# Editing an antibody Fv against a molybdopterin synthase sulfur carrier subunit

The starting design was an antibody Fv, with its heavy and light variable domains set against a strand surface and adjoining loops of the molybdopterin synthase sulfur carrier subunit from Verrucomicrobiota. All structures and effects described here were predicted computationally, and binding was never measured.

Target: MKVRVELYSRLKEIVDASLLELSLPENATVKDLFEQLKARYPQMRDFEKSVLFGIGVEFVDRNHVLNDGDVVAIMPPVQGG

Starting design: VH: EVQLQQSGAELVRPGASVKLSCKASGYTLTGAYMHWVKQTPVHGLEWIGAINTRFLKPVYNQKFKGKATLTADISSTTAYMELRSLTSEDSAVYFCISWDWILGLIYWGQGTTLTVSS VL: DIVMTQSPSSLAVSAGEKVTLSCKSSQSLQVSDVNLFALAWYQQKPGLSPTLLIYWASNRESGVPDRFTGSGSGTDFTLTITSVQAEDLAVYYCKQNLKGFTFGGGTKLEIK

Computed backbone of the complex, before any changes:
């Protein structure tokens, strides 16, 4: 399945983009998505414990199961944070 | 400077439809959601839904499914809300609001007053 | 749905007094396992659109006077206004955005 990732704040600088498209196995979770990002962009590990995830207008946790065509927002928790 | 300019007041008859607009300027909403909120004295502020201005993918409060339809024109940074089958209960002030994941609902339009009257 | 309950529904105070507004949610607003709460406070002055005062329960938005303080955690949140000013005449709303968006019923603050 394919999902899109919207990157915010410092995460845009790590990727040098605000939007990515990723291919993931069926029934992949937000955790699986973030593992793929960490493998491609090692600096993402600096945000391992603080990063927040959103789908639509709701915050989701790492166990959230993704659907084809989902847009996942990834952001640090606060300015300065 | 971020501004959300909403369309003017509407006076409409029961059973009609109306399409309200919200034009953003001074800040790109690409990859963001434009939200819509209804305000009445009885119910206060009620979230209607939001639309992603990049992918044109709306999400709705279940209460407003079938009543409201959210669309957007990305090239003009304008969002629209159509309200159908109007009744007096649809009389309200309607706000569009820009969204930020950290700050939440941060920039509010000036509001559009809708009056549904026979 | 997460229900947001504000109290009192209205109050009137003299300028310079301290006021405390309550907002309670039907479930915890904690985001994931981090110590952040998806709770905001808005001020709506008569005839105007709401404006953001407080985000993440306690963070003051840029330009908001220091007399406005947000506090609380879990399900119980408070907006405190120290030394109320005449321009603070408004309705104050809390809002959750953990799961959908829900506003409280508002608290109307009047200045005697």

Numbering is sequential along each chain, and binder residues are labelled heavy or light. Heavy Trp101 in CDR-H3 lay across target Tyr8, Gly54, Gly56 to Phe59, Ala73 and Met75, while heavy Ile102 met target Met75, Pro77 and Val78. Heavy Tyr33, His35 and Trp47 and light Phe101 surrounded target Val57, and heavy Phe55 rested against target Arg4 and Val71. Light Val31, Leu36 and Trp56 together covered target Leu52, Phe59, Pro77 and Val78.

## Variant 1

With heavy Trp101Gln, light Leu36Ile and light Gly100Tyr, predicted affinity fell sharply. Of the tryptophan's broad footprint, glutamine kept only target Tyr8, and light Ile36 loosened from target Pro77. Light Tyr100 reached target Val57 and Glu58, apparently too little to offset the lost nonpolar surface.

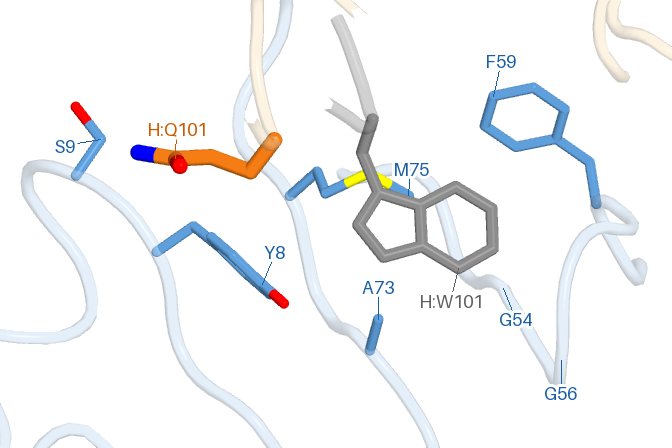
Heavy Trp101Gln near target Tyr8, Phe59 and Met75, with the old side chain gray, the new one orange and target residues blue. The close-ups each come from a single predicted structure, whose polar contacts are dashed; some don't hold up in repeat predictions, and the text doesn't count them.

## Variant 2

Heavy Ala50Phe, Lys57Leu and Ile102Gly with light Gly100Tyr were predicted to impair binding. Both new rings met target Val57, and heavy position 57 stayed off the target. Glycine, lacking a side chain, gave up target Met75, Pro77 and Val78 without replacement, a possible cause.

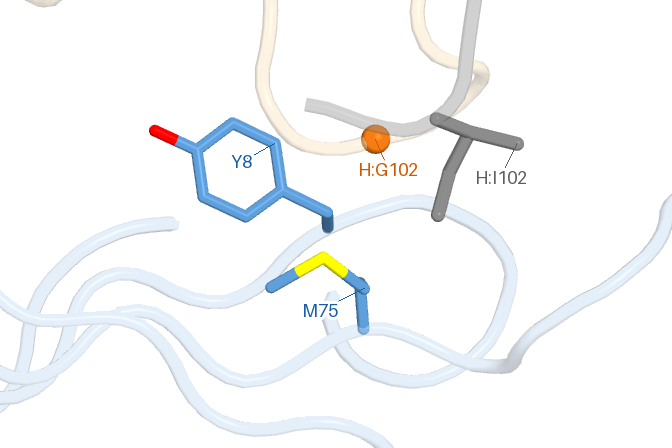
Heavy Ile102Gly with target Tyr8 and Met75, the old binder overlaid on the new pose.

## Variant 3

Heavy Phe55Leu, Trp101Tyr and Ile102Asp with light Gly100Leu left predicted affinity about level. The binder repositioned, with heavy Tyr101 retaining only target Tyr8 and Met75, and heavy Leu55 only target Val71. Heavy Asp102 formed a salt bridge to target Lys12 and a backbone hydrogen bond at target Ser9, perhaps compensating. The starting design was retained.

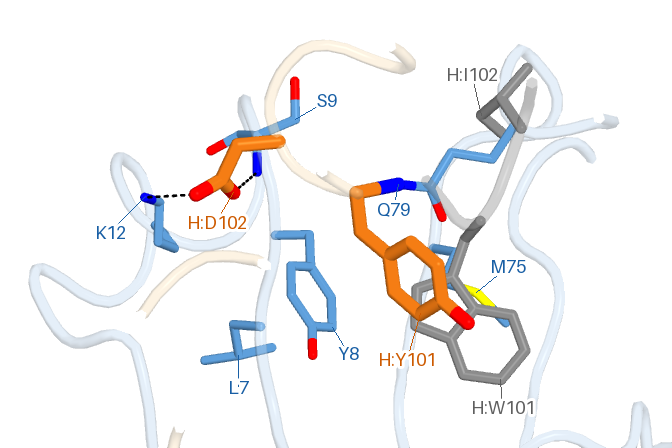
Heavy Trp101Tyr and Ile102Asp with target Tyr8, Ser9, Lys12 and Met75, the old binder overlaid on the new pose.

## Variant 4

Heavy Leu29Phe with light Gly100Arg and Phe101His gave an expected stronger binder. In CDR-L3, light Arg100 formed a salt bridge with target Glu58, which glycine had only grazed, making charge pairing a plausible contributor. Light His101 largely withdrew from target Val57, and heavy Phe29 lay outside the interface. All three edits were carried forward.

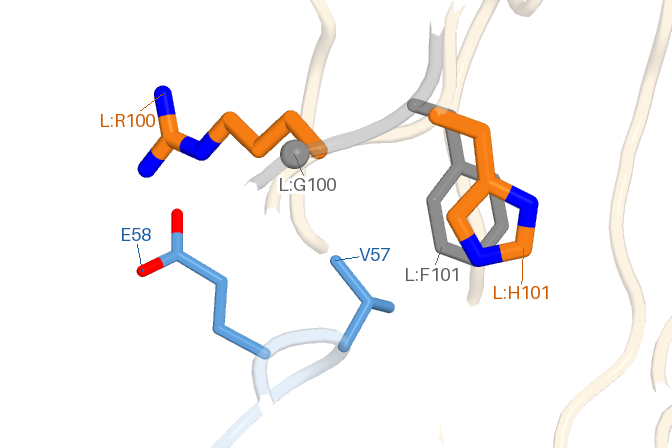
Light Gly100Arg and Phe101His beside target Val57 and Glu58.

## Variant 5

Heavy Arg54Leu with light Val31Asp and Lys99Arg was far inferior by the score to the best design so far. Heavy Leu54 lost the arginine's salt bridge to target Glu6 and its contact with target Leu19. Light Asp31 put a charge beside nonpolar target Leu52 and Phe59, and light Arg99 loosened from target Glu58. Any of these could have contributed.

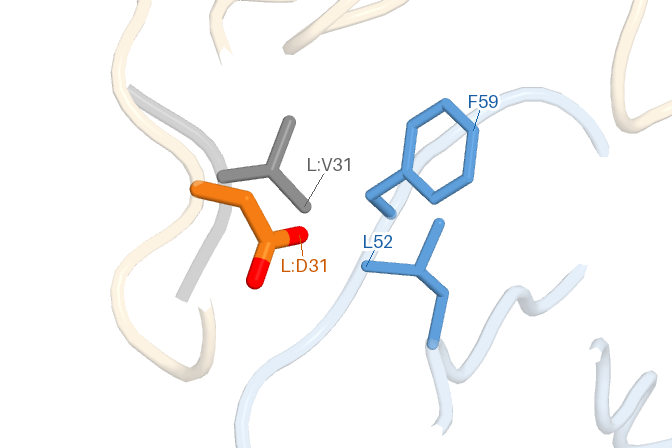
Light Val31Asp beside target Leu52 and Phe59.

## Variant 6

Predicted affinity hardly moved with heavy Ala32Ser and light Val34Phe. Heavy Ser32 stayed clear of the target, while the CDR-L1 phenylalanine extended over target Lys49, Ser50 and Leu52. The added contact brought no evident benefit, and neither edit was kept.

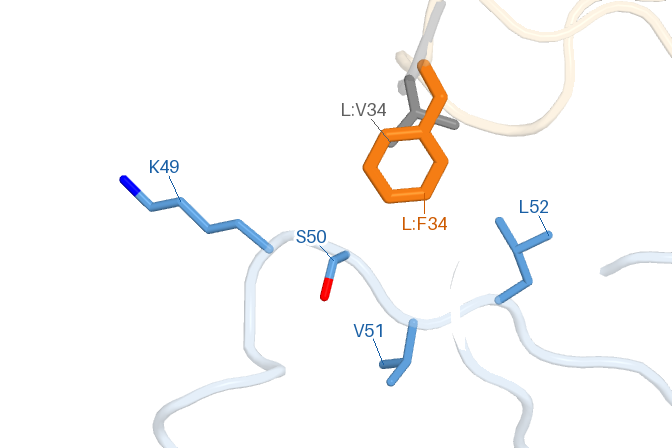
Light Val34Phe alongside target Lys49 to Leu52.

## Variant 7

Heavy Asn52Tyr and Asp100Ser with light Ser32Tyr were about equal by the score. Heavy Tyr52 hydrogen-bonded to target Glu6, and light Tyr32 settled against target Val60 and Asp61, both replacing marginal contacts. Heavy position 100 remained unengaged. The contacts did not explain the lack of gain, and the edits were dropped.

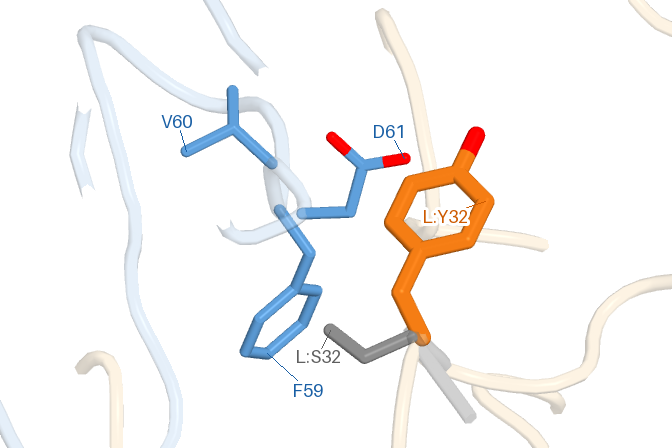
Light Ser32Tyr next to target Phe59, Val60 and Asp61.

## Variant 8

The variant carrying heavy Trp101Thr with light Asn97Ile and Leu98His was expected to be a weaker binder. The short threonine lost the tryptophan's entire footprint, the likeliest cost. Light Ile97 gained contact with target Phe59, and light His98 preserved the backbone hydrogen bond to that residue.

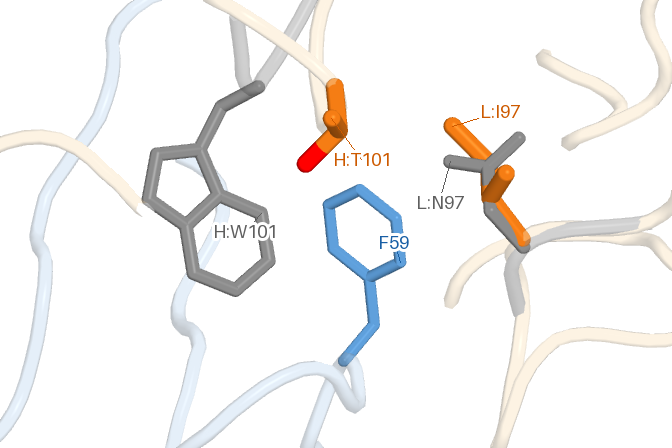
Heavy Trp101Thr and light Asn97Ile with target Phe59, the old binder overlaid on the new pose.

## Variant 9

Predicted affinity rose with heavy Ala50Thr, Ile102Trp and Leu103Tyr plus light Val34Ser. Heavy Thr50 closed against target Val57, and heavy Trp102 met target Pro77 and Gln79 where isoleucine had met Val78. Heavy Tyr33 gained a hydrogen bond to target Glu6, while heavy Tyr103 and light Ser34 made little or no contact. A closer overall fit may have helped, and all four edits were adopted.

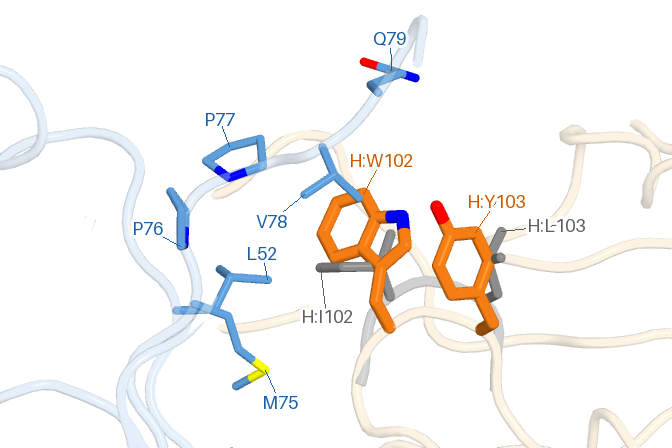
Heavy Ile102Trp and Leu103Tyr near target Leu52 and Met75 to Gln79.

## Variant 10

Heavy Phe55Leu and Pro58Thr, both in CDR-H2, were predicted to improve binding. Leucine retained target Arg4, Leu19 and Val71, and threonine stayed off the target. Elsewhere, heavy Tyr103 reached target Val78 and light Ser32 reached target Asp61, although heavy Lys57 approached the like-charged target Arg4. The contacts gave no clear explanation, but this became the best design so far.

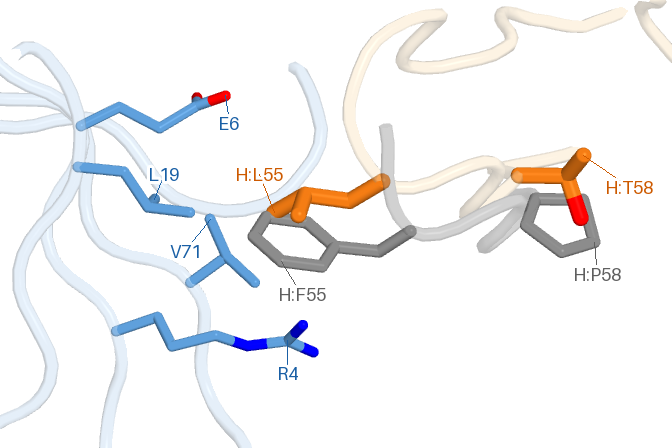
Heavy Phe55Leu and Pro58Thr near target Arg4, Glu6, Leu19 and Val71.

## Variant 11

Heavy Tyr103Gln with light Val31Ile, Leu36Asp and His101Ser produced a large fall in predicted affinity. Heavy Gln103 lost target Val78 and a backbone hydrogen bond at target Gly80, and light Ser101 lost another at target Val57. Light Ile31 kept its contacts, but light Asp36 retreated from target Leu52, whose hydrocarbon side chain probably suits a charge poorly.

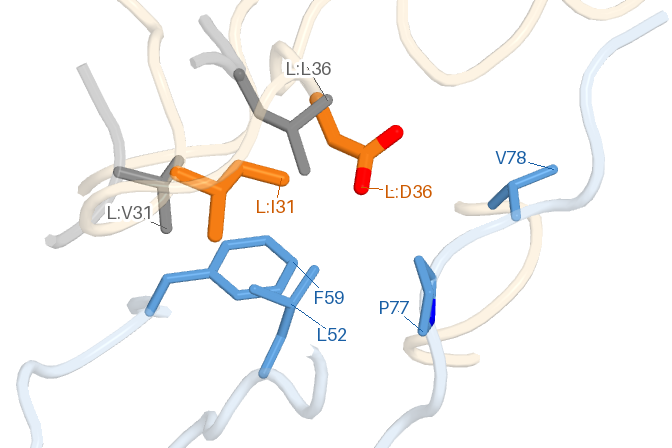
Light Val31Ile and Leu36Asp near target Leu52, Phe59, Pro77 and Val78.

## Variant 12

A much weaker binder was expected from heavy Tyr33Glu and Arg54Lys. Heavy Glu33 replaced a hydrogen bond to target Glu6 with a nearby like charge. Heavy Lys54, though still positive, bonded to target Ser18 instead of bridging to Glu6. Disrupting both partners of this carboxylate probably accounted for the loss.

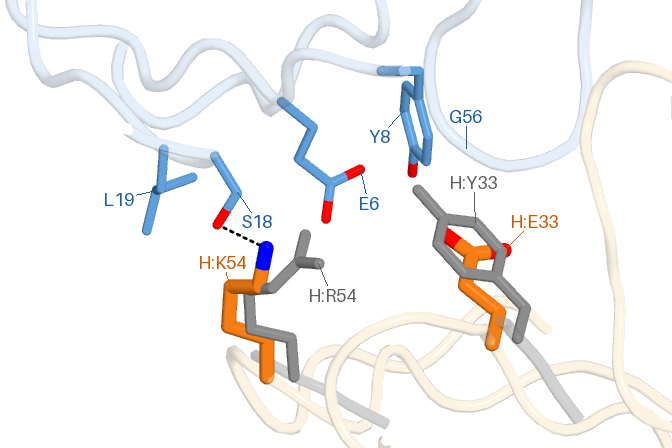
Heavy Arg54Lys and Tyr33Glu around target Glu6, Tyr8, Ser18 and Leu19.

## Variant 13

Heavy Leu55Asp, Trp101Gln and Tyr103Gln were inferior by the score. Heavy Asp55 formed a salt bridge with target Arg4 but left target Leu19 and Val71, while heavy Gln101 held only target Val57 and heavy Gln103 made only glancing contacts. The binder moved, and heavy Trp102 took over target Tyr8, Gly54 and Phe59, perhaps cushioning the loss.

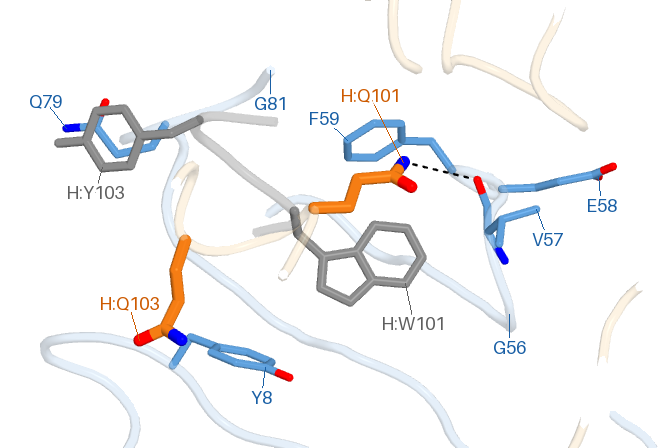
Heavy Trp101Gln and Tyr103Gln with target Tyr8, Gly56 to Phe59 and Gln79.

## Variant 14

Heavy Leu55Phe, Lys57Leu and Trp102Asp had little effect on predicted binding. Heavy Phe55 kept the same partners, while heavy Leu57 shed both the like-charge approach to target Arg4 and a backbone hydrogen bond at target Gly69. Heavy Asp102 exchanged target Leu52, Pro77 and Val78 for Tyr8. Gains and losses may have cancelled, and nothing was kept.

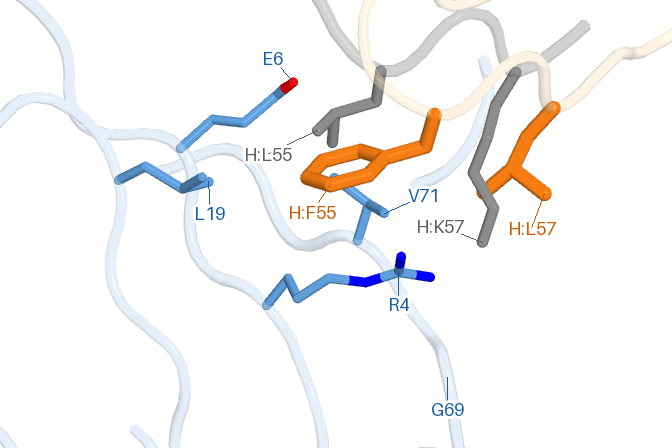
Heavy Leu55Phe and Lys57Leu near target Arg4, Leu19, Gly69 and Val71.

## Variant 15

With heavy Trp102Asp and light Arg100Leu, predicted affinity stayed about the same. Aspartate again met target Tyr8. Leucine gave up the salt bridge to target Glu58 but still lay against it and formed a backbone hydrogen bond with target Val57. Neither replaced side chain appeared indispensable here, though the best design so far was unchanged.

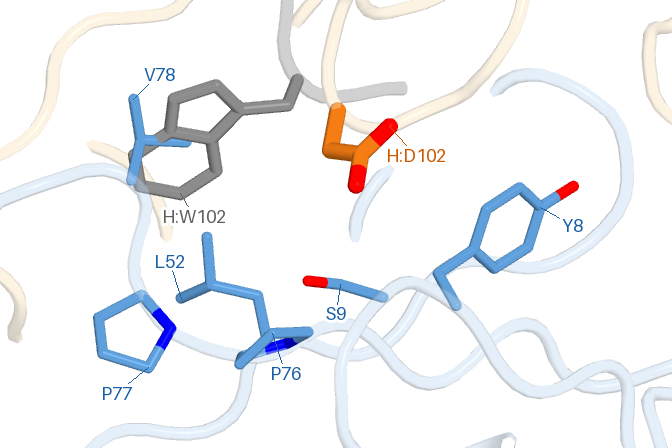
Heavy Trp102Asp among target Tyr8, Leu52, Pro77 and Val78.

## Variant 16

Heavy Tyr33Arg with light Ser32Ile and Trp56Leu was predicted to impair binding severely. Heavy Arg33 formed a salt bridge with target Glu6 and a hydrogen bond to target Tyr8, and light Ile32 stayed against target Asp61. In CDR-L2, light Leu56 lost target Leu52 and Phe59, suggesting that the new polar bonds could not replace aromatic coverage.

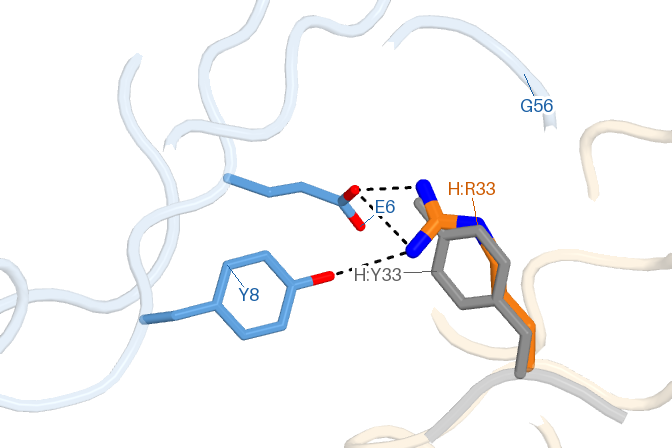
Heavy Tyr33Arg with target Glu6, Tyr8 and Gly56.

## Variant 17

Predicted affinity fell with heavy Tyr33Arg, Leu55Trp and Trp101Tyr plus light Leu98Phe. Heavy Arg33 again paired with target Glu6, heavy Trp55 kept the leucine's partners, and light Phe98 added contact with target Phe59. Heavy Tyr101 hydrogen-bonded to the backbone of target Ile55 and Gly56 but lost target Tyr8 and Glu58. No single edit could be held responsible.

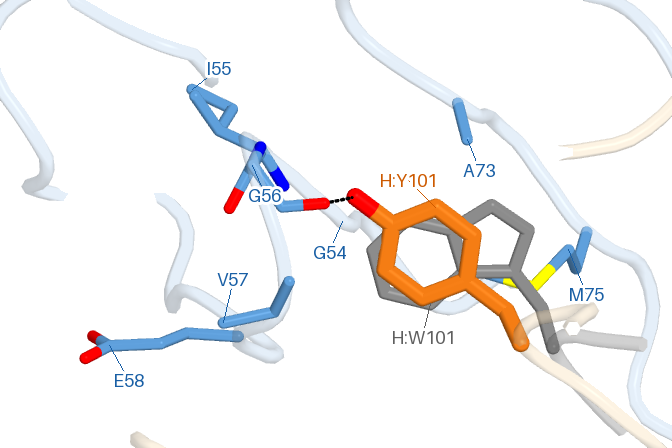
Heavy Trp101Tyr against target Gly54 to Glu58, Ala73 and Met75.

## Final design

Variant 10 was the best overall, with a confidently modelled interface, and was far superior by the score to the start. It carried heavy Leu29Phe, Ala50Thr, Phe55Leu, Pro58Thr, Ile102Trp and Leu103Tyr, and light Val34Ser, Gly100Arg and Phe101His.

Final sequence: VH: EVQLQQSGAELVRPGASVKLSCKASGYTFTGAYMHWVKQTPVHGLEWIGTINTRLLKTVYNQKFKGKATLTADISSTTAYMELRSLTSEDSAVYFCISWDWWYGLIYWGQGTTLTVSS VL: DIVMTQSPSSLAVSAGEKVTLSCKSSQSLQVSDSNLFALAWYQQKPGLSPTLLIYWASNRESGVPDRFTGSGSGTDFTLTITSVQAEDLAVYYCKQNLKRHTFGGGTKLEIK

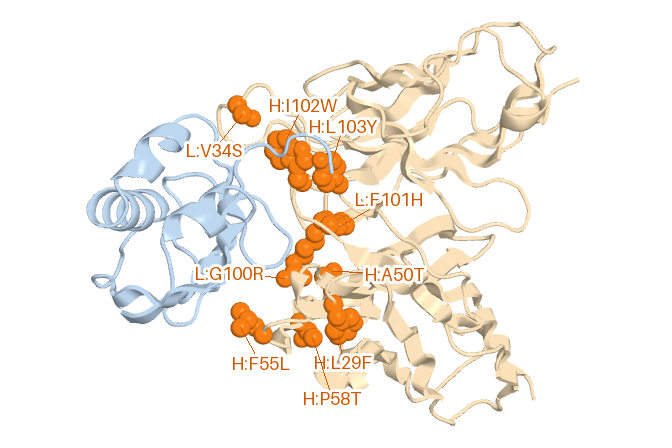
The final complex, with the target pale blue, the binder pale orange and side chains that differ from the start as orange spheres.

## What the predictions favored

Because edits were always combined, these preferences are inferences. The predictions favored tryptophan at heavy 101, spanning target Tyr8, Gly54 to Phe59, Ala73 and Met75. Variants with glutamine or threonine there lost ground, and those with tyrosine at best broke even. Target Glu6 was best served by heavy Tyr33 and Arg54, since every variant replacing either declined, even when a positive charge was kept or added.

Nonpolar side chains suited target Leu52 and Phe59, as supplied by light Val31, Leu36 and Trp56, and suited target Leu19 and Val71, as supplied by heavy Leu55 or Phe55. Heavy Tyr103 and light His101 provided backbone hydrogen bonds at target Gly80 and Val57. Heavy 102 accepted tryptophan or aspartate, and light 100 accepted arginine or leucine beside target Glu58.

The changes to avoid were shrinking heavy Trp101 or light Trp56, placing an acid beside target Glu6, and introducing charge against the nonpolar surface of target Leu52 and Phe59.